# A helical minibinder against general stress protein 39

The target was bacterial general stress protein 39: MPDQQSLSAKGSTFPPQHQDQQPGFEMLMNPLPIYEDQTEQGSHKLQGKVALITGGDSGIGRAVAIAFAKEGADVAIAYLNEHEDAQLTKQRIEQLGKRSLLLAGDIGEESFCQEIVQRVVDHFSRIDILVNNAGEQHPQQQIEMITSDQLLRTFKTNIFSMFYLTKAVLPYMPIGSSIINTASITAYEGHKTLIDYSSTKGAIVTFTRSLALSLADRGIRVNGVAPGPIWTPLIPASFSASEVAQFGSTTPMKRAGQPVELASTYVYLASASSSYLSGQMLHINGGTIVNG

The starting design was a minibinder of 83 residues: GLSEEEREYLDRVRRLLELFLARFAESAEDDDDEDDEDGEDEFQYYMKVALQYPKNLGNKRLLPAVEDMLKDFFAEFRRLRRR

Co-folded model of the target and the binder:
Amino acid sequence: MPDQQSLSAKGSTFPPQHQDQQPGFEMLMNPLPIYEDQTEQGSHKLQGKVALITGGDSGIGRAVAIAFAKEGADVAIAYLNEHEDAQLTKQRIEQLGKRSLLLAGDIGEESFCQEIVQRVVDHFSRIDILVNNAGEQHPQQQIEMITSDQLLRTFKTNIFSMFYLTKAVLPYMPIGSSIINTASITAYEGHKTLIDYSSTKGAIVTFTRSLALSLADRGIRVNGVAPGPIWTPLIPASFSASEVAQFGSTTPMKRAGQPVELASTYVYLASASSSYLSGQMLHINGGTIVNG
Amino acid sequence: GLSEEEREYLDRVRRLLELFLARFAESAEDDDDEDDEDGEDEFQYYMKVALQYPKNLGNKRLLPAVEDMLKDFFAEFRRLRRR
């Protein structure tokens, strides 16, 4: 794990920057998000497992993908169109001695979700871990500015896709499998310019709870992570340069988190170490107190 | 000379452009009518974003270095389009 002094220096204030498209490109961010602890070797906690991770090309998803590979998992990565970021994540997984499969397309479409699950099964024969992590956000100053198209787009990516992928993977998930859903602190606090995004993140919390209850007797655990402000490509792709410069500065730790700081929680939730944990949301947010 | 941080950024831009050109250069058996001229639009977008950080900082050393690199890669991109 990078030490707190190094993390503090990188996250306290960011250079102004903005990217006009989502998803953003991690390689062009400055500083580069810290997605891997180079000193961590893993403990084989996921040996022989196969994970499917949405948004695994960059950001939190990249950090999780690499951490899973360090623990012995093969990793399939679903992503929209950031081919160069995805290729870098795949290359790192292969350097760690594990297999990786890249699956480009729109998880907001159920037919695509069915297709990629079939491709994962054809390639790896199993799916042990599903990480529903992909998300998009489109800030609007007023609710009236959220068009029907934006609303639908955001819901398709952030929450409908989780239904689609869960339905598609379940036939292939054995006893002991794990589903991990990325929510957000905004599910709990709201955010006045992210009304649709935060609503999808609230839906993910309830989806996690309900699905966990539904799948408990099948031996499948379902949990979530509610990150606070994390330095990822979504940030410069959705906020103005001045907003990016202040990102994370108001947390109790007075910095944004880095993707690497989330990864070990996903490993824990995917592994037998959390065998009695289901239906829960883990809050990793730099010290902001959240009830519920 | 460029500082270590500036060289690191320049190296990341180079790596991105190398990966892009490698993907574009692959003779894909893609019979899809999806827009192969999108490659130029995509390259232009990478150029815009890669220049943003040096411009926003007013960095008089890094900005020309990124511009020179982009010119070299644009020339290579055009060769691959079979001008």

The site had two main parts. A long loop of the target offered a largely polar stretch from Pro15 to Gln21, followed by the hydrophobic Phe25, Met27 and Leu28. Beside it, a target helix presented His83, Glu84, Gln87, Leu88 and Gln91. The binder's first helix lay across the hydrophobic residues and the target helix, while its second helix mostly followed the polar stretch.

All structures and outcomes described here were computed, not measured. Each mutant was made from the best design so far and compared with it.

## The edges of the hydrophobic patch

With Y9F in place, the binder was predicted to outperform the starting design. Tyr9, on the first helix, had only grazed the target's Leu28 and Asn30, whereas Phe9 packed against Leu28. Removing the hydroxyl probably let the ring sit more comfortably beside the leucine. Elsewhere, the binder's Gln52 gained a hydrogen bond to the backbone of target Asp20, while its Tyr45 lost one. Y9F was carried forward.

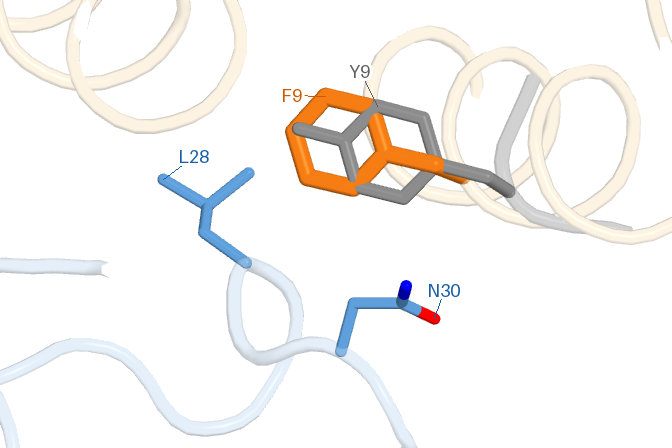
Y9F beside target Leu28 and Asn30, with the old side chain in gray, the new one in orange and the target's residues in blue. Each close-up shows one of several predicted models, with close polar atoms joined by dashes; some don't hold up in repeat predictions, and the text doesn't count them.

The Y45E mutant's predicted affinity was about unchanged. Tyr45, on the second helix, had rested against the target's Gln21 and Phe25, while the glutamate only skimmed Gln21. The ring therefore seemed dispensable, although new contacts elsewhere, including a hydrogen bond from binder Arg12 to target Asn30, may have compensated. The Y9F design remained the best so far.

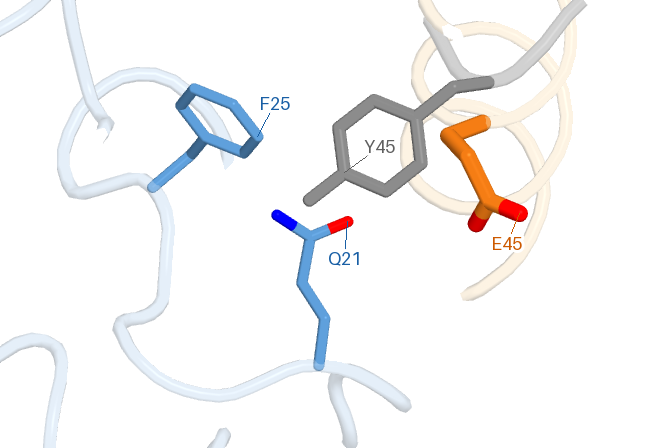
Y45E with the target's Gln21 and Phe25.

## The polar loop and Glu84

The R23Q and V49H double mutant was expected to bind far less tightly than the best design so far. It could not be placed reliably on the target, so only the old contacts offered clues. Arg23, on the first helix, had packed against target His83 and formed a salt bridge with Glu84, which a neutral glutamine cannot do. Val49, on the second, had fitted against target Gln21, Phe25 and Leu28, where histidine may have been too bulky or polar. Either mutation could have been responsible.

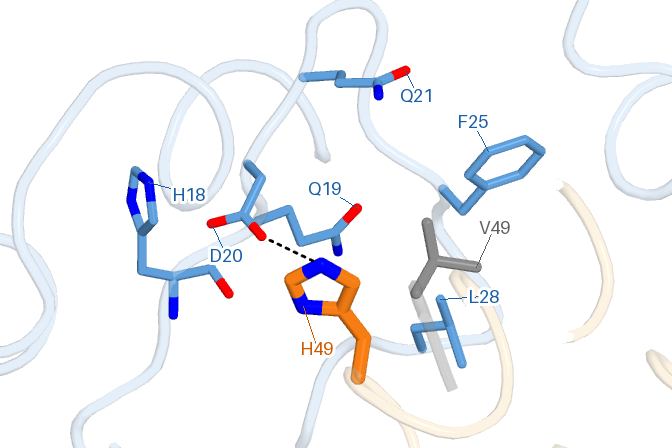
V49H near target residues His18 to Gln21, Phe25 and Leu28.

With F20H and Q52K in place, the binder fell far behind in the predictions, again without a trustworthy bound structure. Phe20, on the first helix, had made only glancing contact with target Glu84. Gln52, on the second, had much more to lose: it lay against target Gln19 and Asp20 and hydrogen-bonded to Gln21 and the Asp20 backbone. That made Q52K the likelier cause, though this pair could not settle the matter.

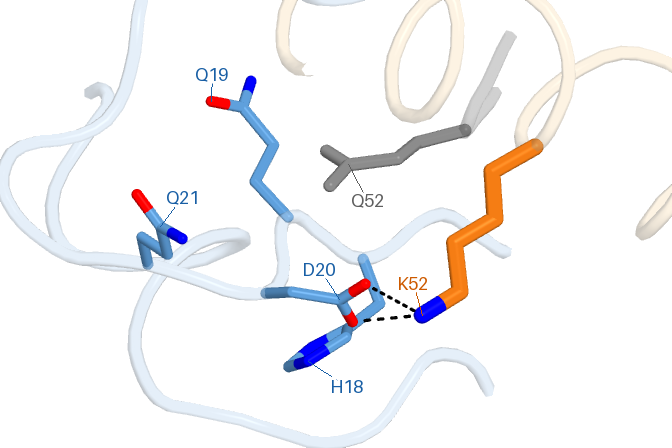
Q52K alongside the target's His18, Gln19, Asp20 and Gln21.

The Y46N mutant's computed affinity dropped sharply, and its position on the target became uncertain. Tyr46, on the second helix, had joined the two parts of the site, packing against target Phe25 and Glu84 and hydrogen-bonding to the latter. Asparagine can also donate a hydrogen bond, but it presumably lacked the reach and the aromatic surface to serve both partners.

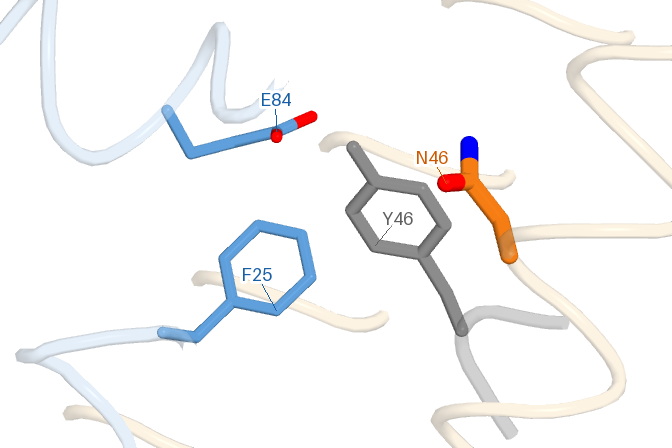
Y46N with target Phe25 and Glu84.

Together, E42D and N56M were predicted to bind much less tightly. Both lay on the second helix, and position 42 had no lasting target contact with either acid. Asn56 had packed against target Gln17 and hydrogen-bonded to the His18 backbone, whereas methionine lay against Pro15 instead. The binder's Lys48 gained a salt bridge to target Asp20, but its Phe9, Arg15 and Leu16 each lost some packing on the hydrophobic patch. Losing the backbone bond may have shifted the binder, though E42D could not be ruled out. None of these four mutants was kept.

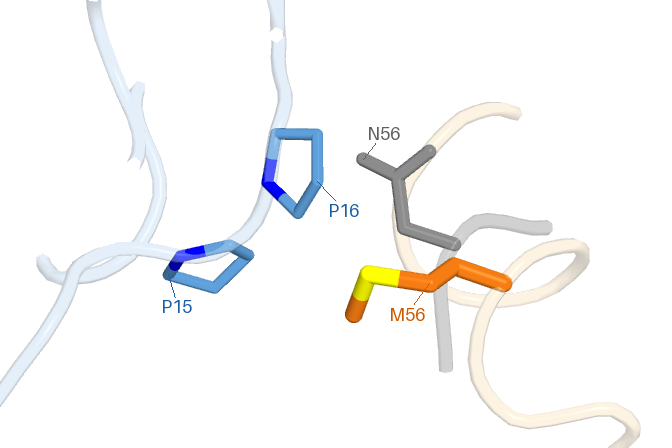
N56M near target Pro15 and Pro16, with the old binder laid onto the new pose.

## Along the first helix

With L16Y in place, the binder was predicted to underperform the best design so far. Leu16 had sat centrally, against the target's Phe25, Met27, Leu28 and Glu84. Tyrosine kept all but Met27, while the binder's Phe9 moved from target Leu28 to Asn30 and its Arg15 came off Met27. The hydroxyl-tipped ring may have been too long or too polar for this largely hydrophobic spot, and the mutation was dropped.

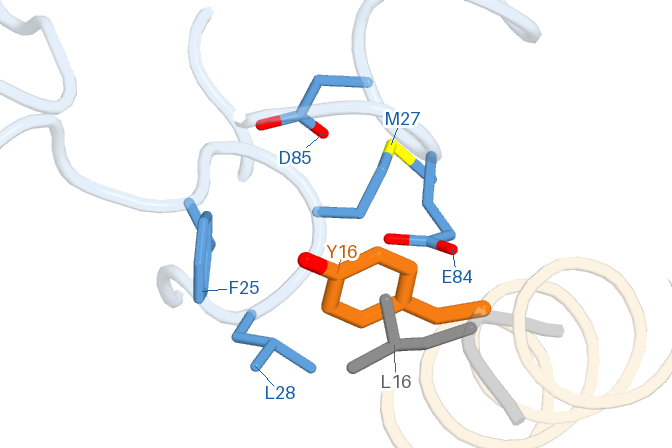
L16Y among the target's Phe25, Met27, Leu28, Glu84 and Asp85.

The E5Q mutant's modelled affinity was essentially maintained. At this position near the binder's amino terminus, glutamate and glutamine both only brushed target Asn30. The charge apparently mattered little there, and Glu5 stayed.

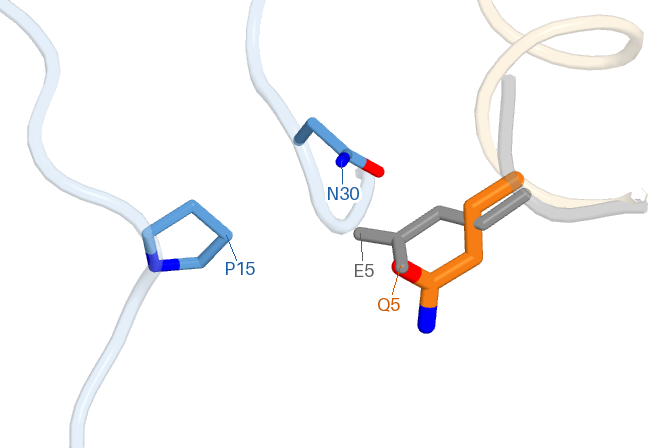
E5Q near target Pro15 and Asn30.

The mutant combining R15K with L57T was expected to bind more tightly than the best design so far. Arg15 had packed against target Met27 and hydrogen-bonded to Gln91. Lysine kept Met27 and exchanged the hydrogen bond for contact with Leu88, perhaps because its slim aliphatic chain suited those hydrophobic neighbours. On the second helix, Leu57 had grazed target Pro15 and Pro16, and threonine grazed only Pro16. Neither mutation was tested alone, so the gain belonged to the pair, and both were carried forward with Y9F.

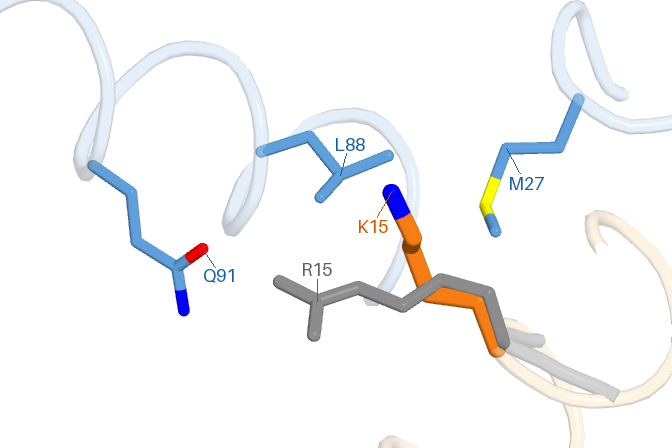
R15K with the target's Met27, Leu88 and Gln91.

With L19M in place, the binder roughly matched this new design in the predictions. Leu19 had lain against Glu84 and Leu88 on the target helix, and methionine also reached Gln87. The extra contact brought no evident benefit, so leucine was retained.

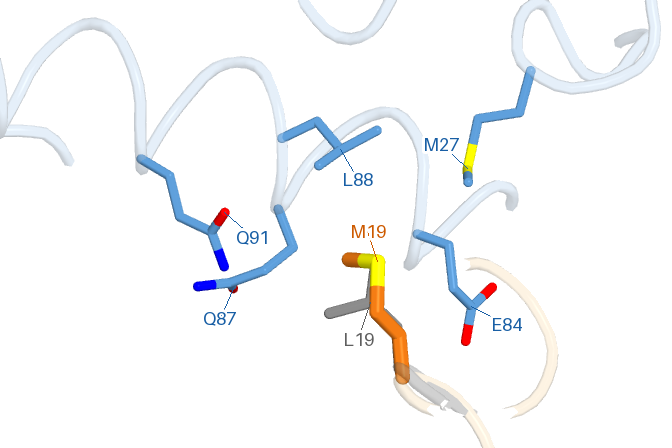
L19M beside target Met27, Glu84, Gln87, Leu88 and Gln91.

## The loop backbone at His18

The N56D mutant's predicted affinity held about level. Aspartate, close to asparagine in shape, preserved the packing against target Gln17 and the hydrogen bond to the His18 backbone. It added another hydrogen bond to His18 and packed against that residue and target Ala241. Meanwhile, the binder's Gln52 lost its packing on target Asp20 and its bond to Gln21, so gains and losses may have cancelled. Asn56 stayed.

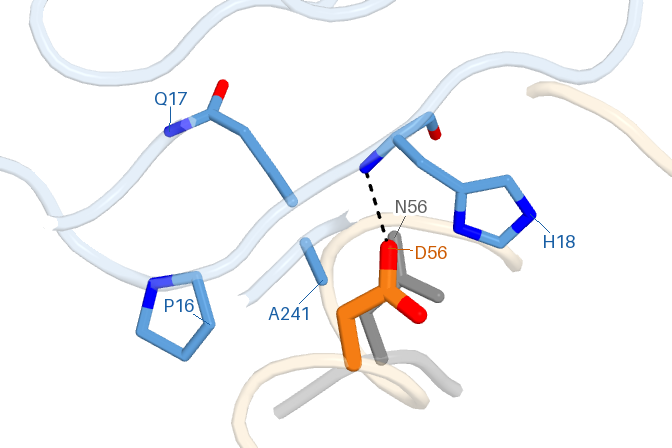
N56D with the target's Pro16, Gln17, His18 and Ala241.

## Around Met27 and Leu28

The L16W and L19R double mutant was computed to bind less tightly than the best design so far. Trp16 touched the same target residues as leucine had. Arg19 kept target Glu84 and hydrogen-bonded to Gln91, but gave up Leu88. Nearby, the binder's Arg12 and Lys15 both lost their packing on target Met27, and Lys15 also left Leu88. The larger side chains may have crowded their neighbours, though their effects could not be separated. Neither was kept.

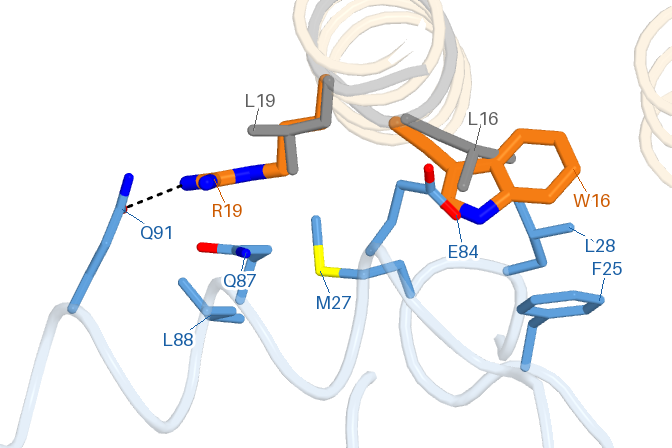
L16W and L19R with target Phe25, Met27, Leu28, Glu84, Gln87, Leu88 and Gln91.

With E5L and V13M in place on the first helix, the binder was predicted to do far worse. In the best design so far, Glu5 now hydrogen-bonded to target Asn30. Leucine lost that bond but packed against Asn30 and Pro31. Met13 packed against target Leu28, which valine had scarcely reached, and binder Arg12 gained a hydrogen bond to Asn30. These contacts did not explain so large a decline, and the pair was discarded.

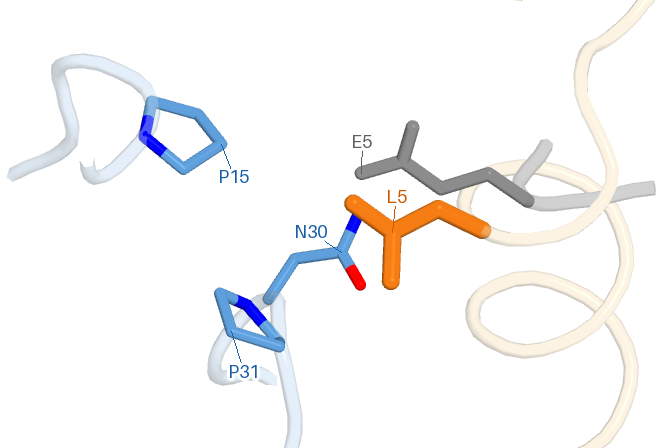
E5L near the target's Pro15, Asn30 and Pro31.

For the mutant carrying L16F and Y45E, predicted affinity increased. Phe16 retained leucine's contacts with target Phe25, Met27, Leu28 and Glu84, and the binder's Leu19 now reached Met27 too. Glu45 gave up tyrosine's packing against target Gln21 and Phe25 and found no stable partner. Since Y45E alone had been neutral, albeit in an earlier design, L16F was the likelier source of the gain. Phenylalanine may have filled the space better than leucine while avoiding tyrosine's hydroxyl and tryptophan's bulk. Both mutations were carried forward.

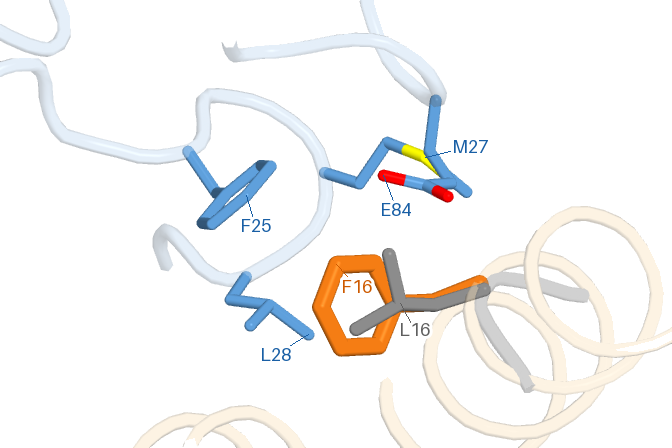
L16F among target Phe25, Met27, Leu28 and Glu84.

## From the target helix back to the polar loop

The F20M and Y46A double mutant was expected to bind less tightly than the best design so far. Met20 packed against target Glu84, which phenylalanine had only skimmed. Ala46, however, made no consistent contact, losing tyrosine's packing against target Phe25 and Glu84 along with the hydrogen bond. Given the earlier Y46N result, removal of the tyrosine was the more plausible cause. Neither mutation was retained.

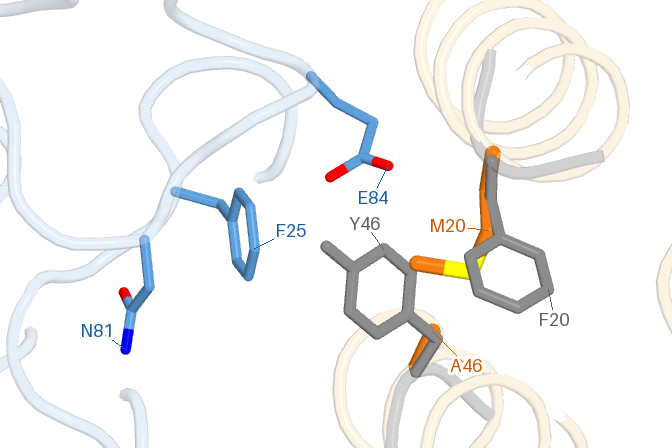
Y46A and F20M with the target's Phe25, Asn81 and Glu84.

With R23H and N56S in place, the modelled binder underperformed the best design so far. His23 still lay against target His83, but this shorter, mostly neutral side chain made no salt bridge with Glu84. Ser56 hydrogen-bonded to the backbone of target Pro16 instead of His18 and no longer packed against Gln17. Either loss could have contributed, and the pair was set aside.

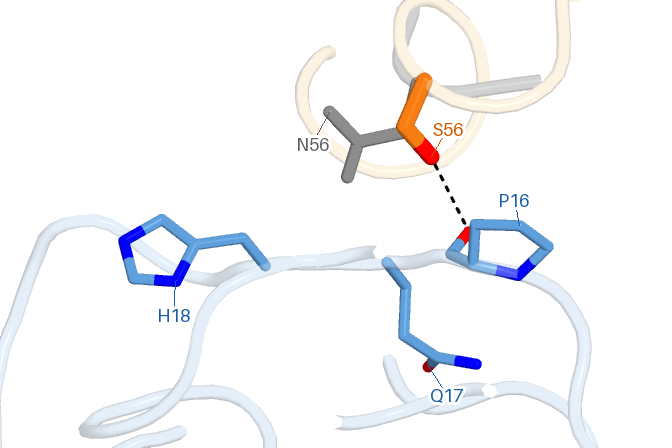
N56S beside target Pro16, Gln17 and His18.

The Q52K mutant's predicted affinity fell steeply. Lysine formed a salt bridge with target Asp20, but gave up glutamine's packing against Gln19 and Asp20 and its hydrogen bonds to Gln21 and the Asp20 backbone. An amide can both donate and accept hydrogen bonds, whereas lysine only donates, and the charge pair was apparently a poor substitute. Q52K was not kept, and its effect alone suggested that it could account for the earlier result with F20H.

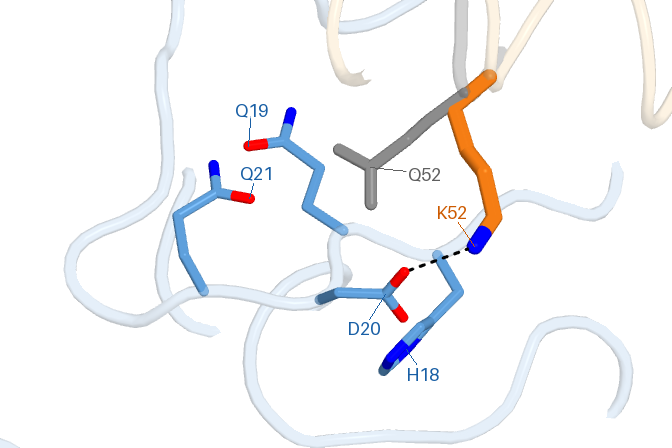
Q52K with target residues His18 to Gln21.

## The interface as a whole

The best design overall carried Y9F, R15K, L16F, Y45E and L57T, and was predicted to bind far better than the start, with a confidently modelled interface.

Its sequence was: GLSEEEREFLDRVRKFLELFLARFAESAEDDDDEDDEDGEDEFQEYMKVALQYPKNTGNKRLLPAVEDMLKDFFAEFRRLRRR

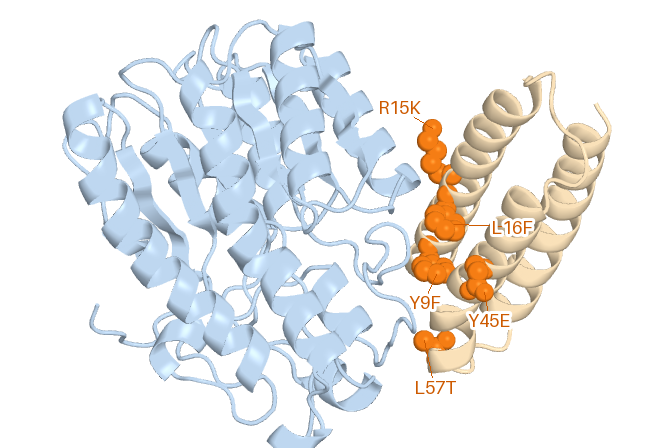
The whole final complex, with the target in pale blue, the binder in pale orange and the side chains that differ from the start as orange spheres.

Over the target's Phe25, Met27 and Leu28, the predictions favored a closely fitted hydrophobic surface: phenylalanine at binder positions 9 and 16, supported by Val49. Tyrosine was less suitable at both 9 and 16. Toward target Leu88, they favored Lys15, which arrived together with Thr57, and accepted leucine or methionine at 19. The binder's Arg12 bonded to the backbone of target Met27 and Met29, and its Tyr53 to Asn30, but neither was tested by mutation.

Around that centre, the predictions favored polar side chains of particular reach. Target Glu84 was best served by the binder's Tyr46, with its ring and hydroxyl, and probably by the charge of Arg23. The polar loop suited glutamine at binder position 52 and asparagine or aspartate at 56, each hydrogen-bonded to the target backbone. Positions 5 and 45 tolerated glutamine and glutamate, respectively.

The clearest changes to avoid were shortening Tyr46 and replacing Gln52 with lysine. Histidine at 49, methionine or serine at 56, tryptophan at 16 with arginine at 19, and leucine at 5 with methionine at 13 were also disfavored, though only as parts of double mutants. Overall, the predictions favored refining the hydrophobic fit while preserving the hydrogen bonds to Glu84 and the loop backbone.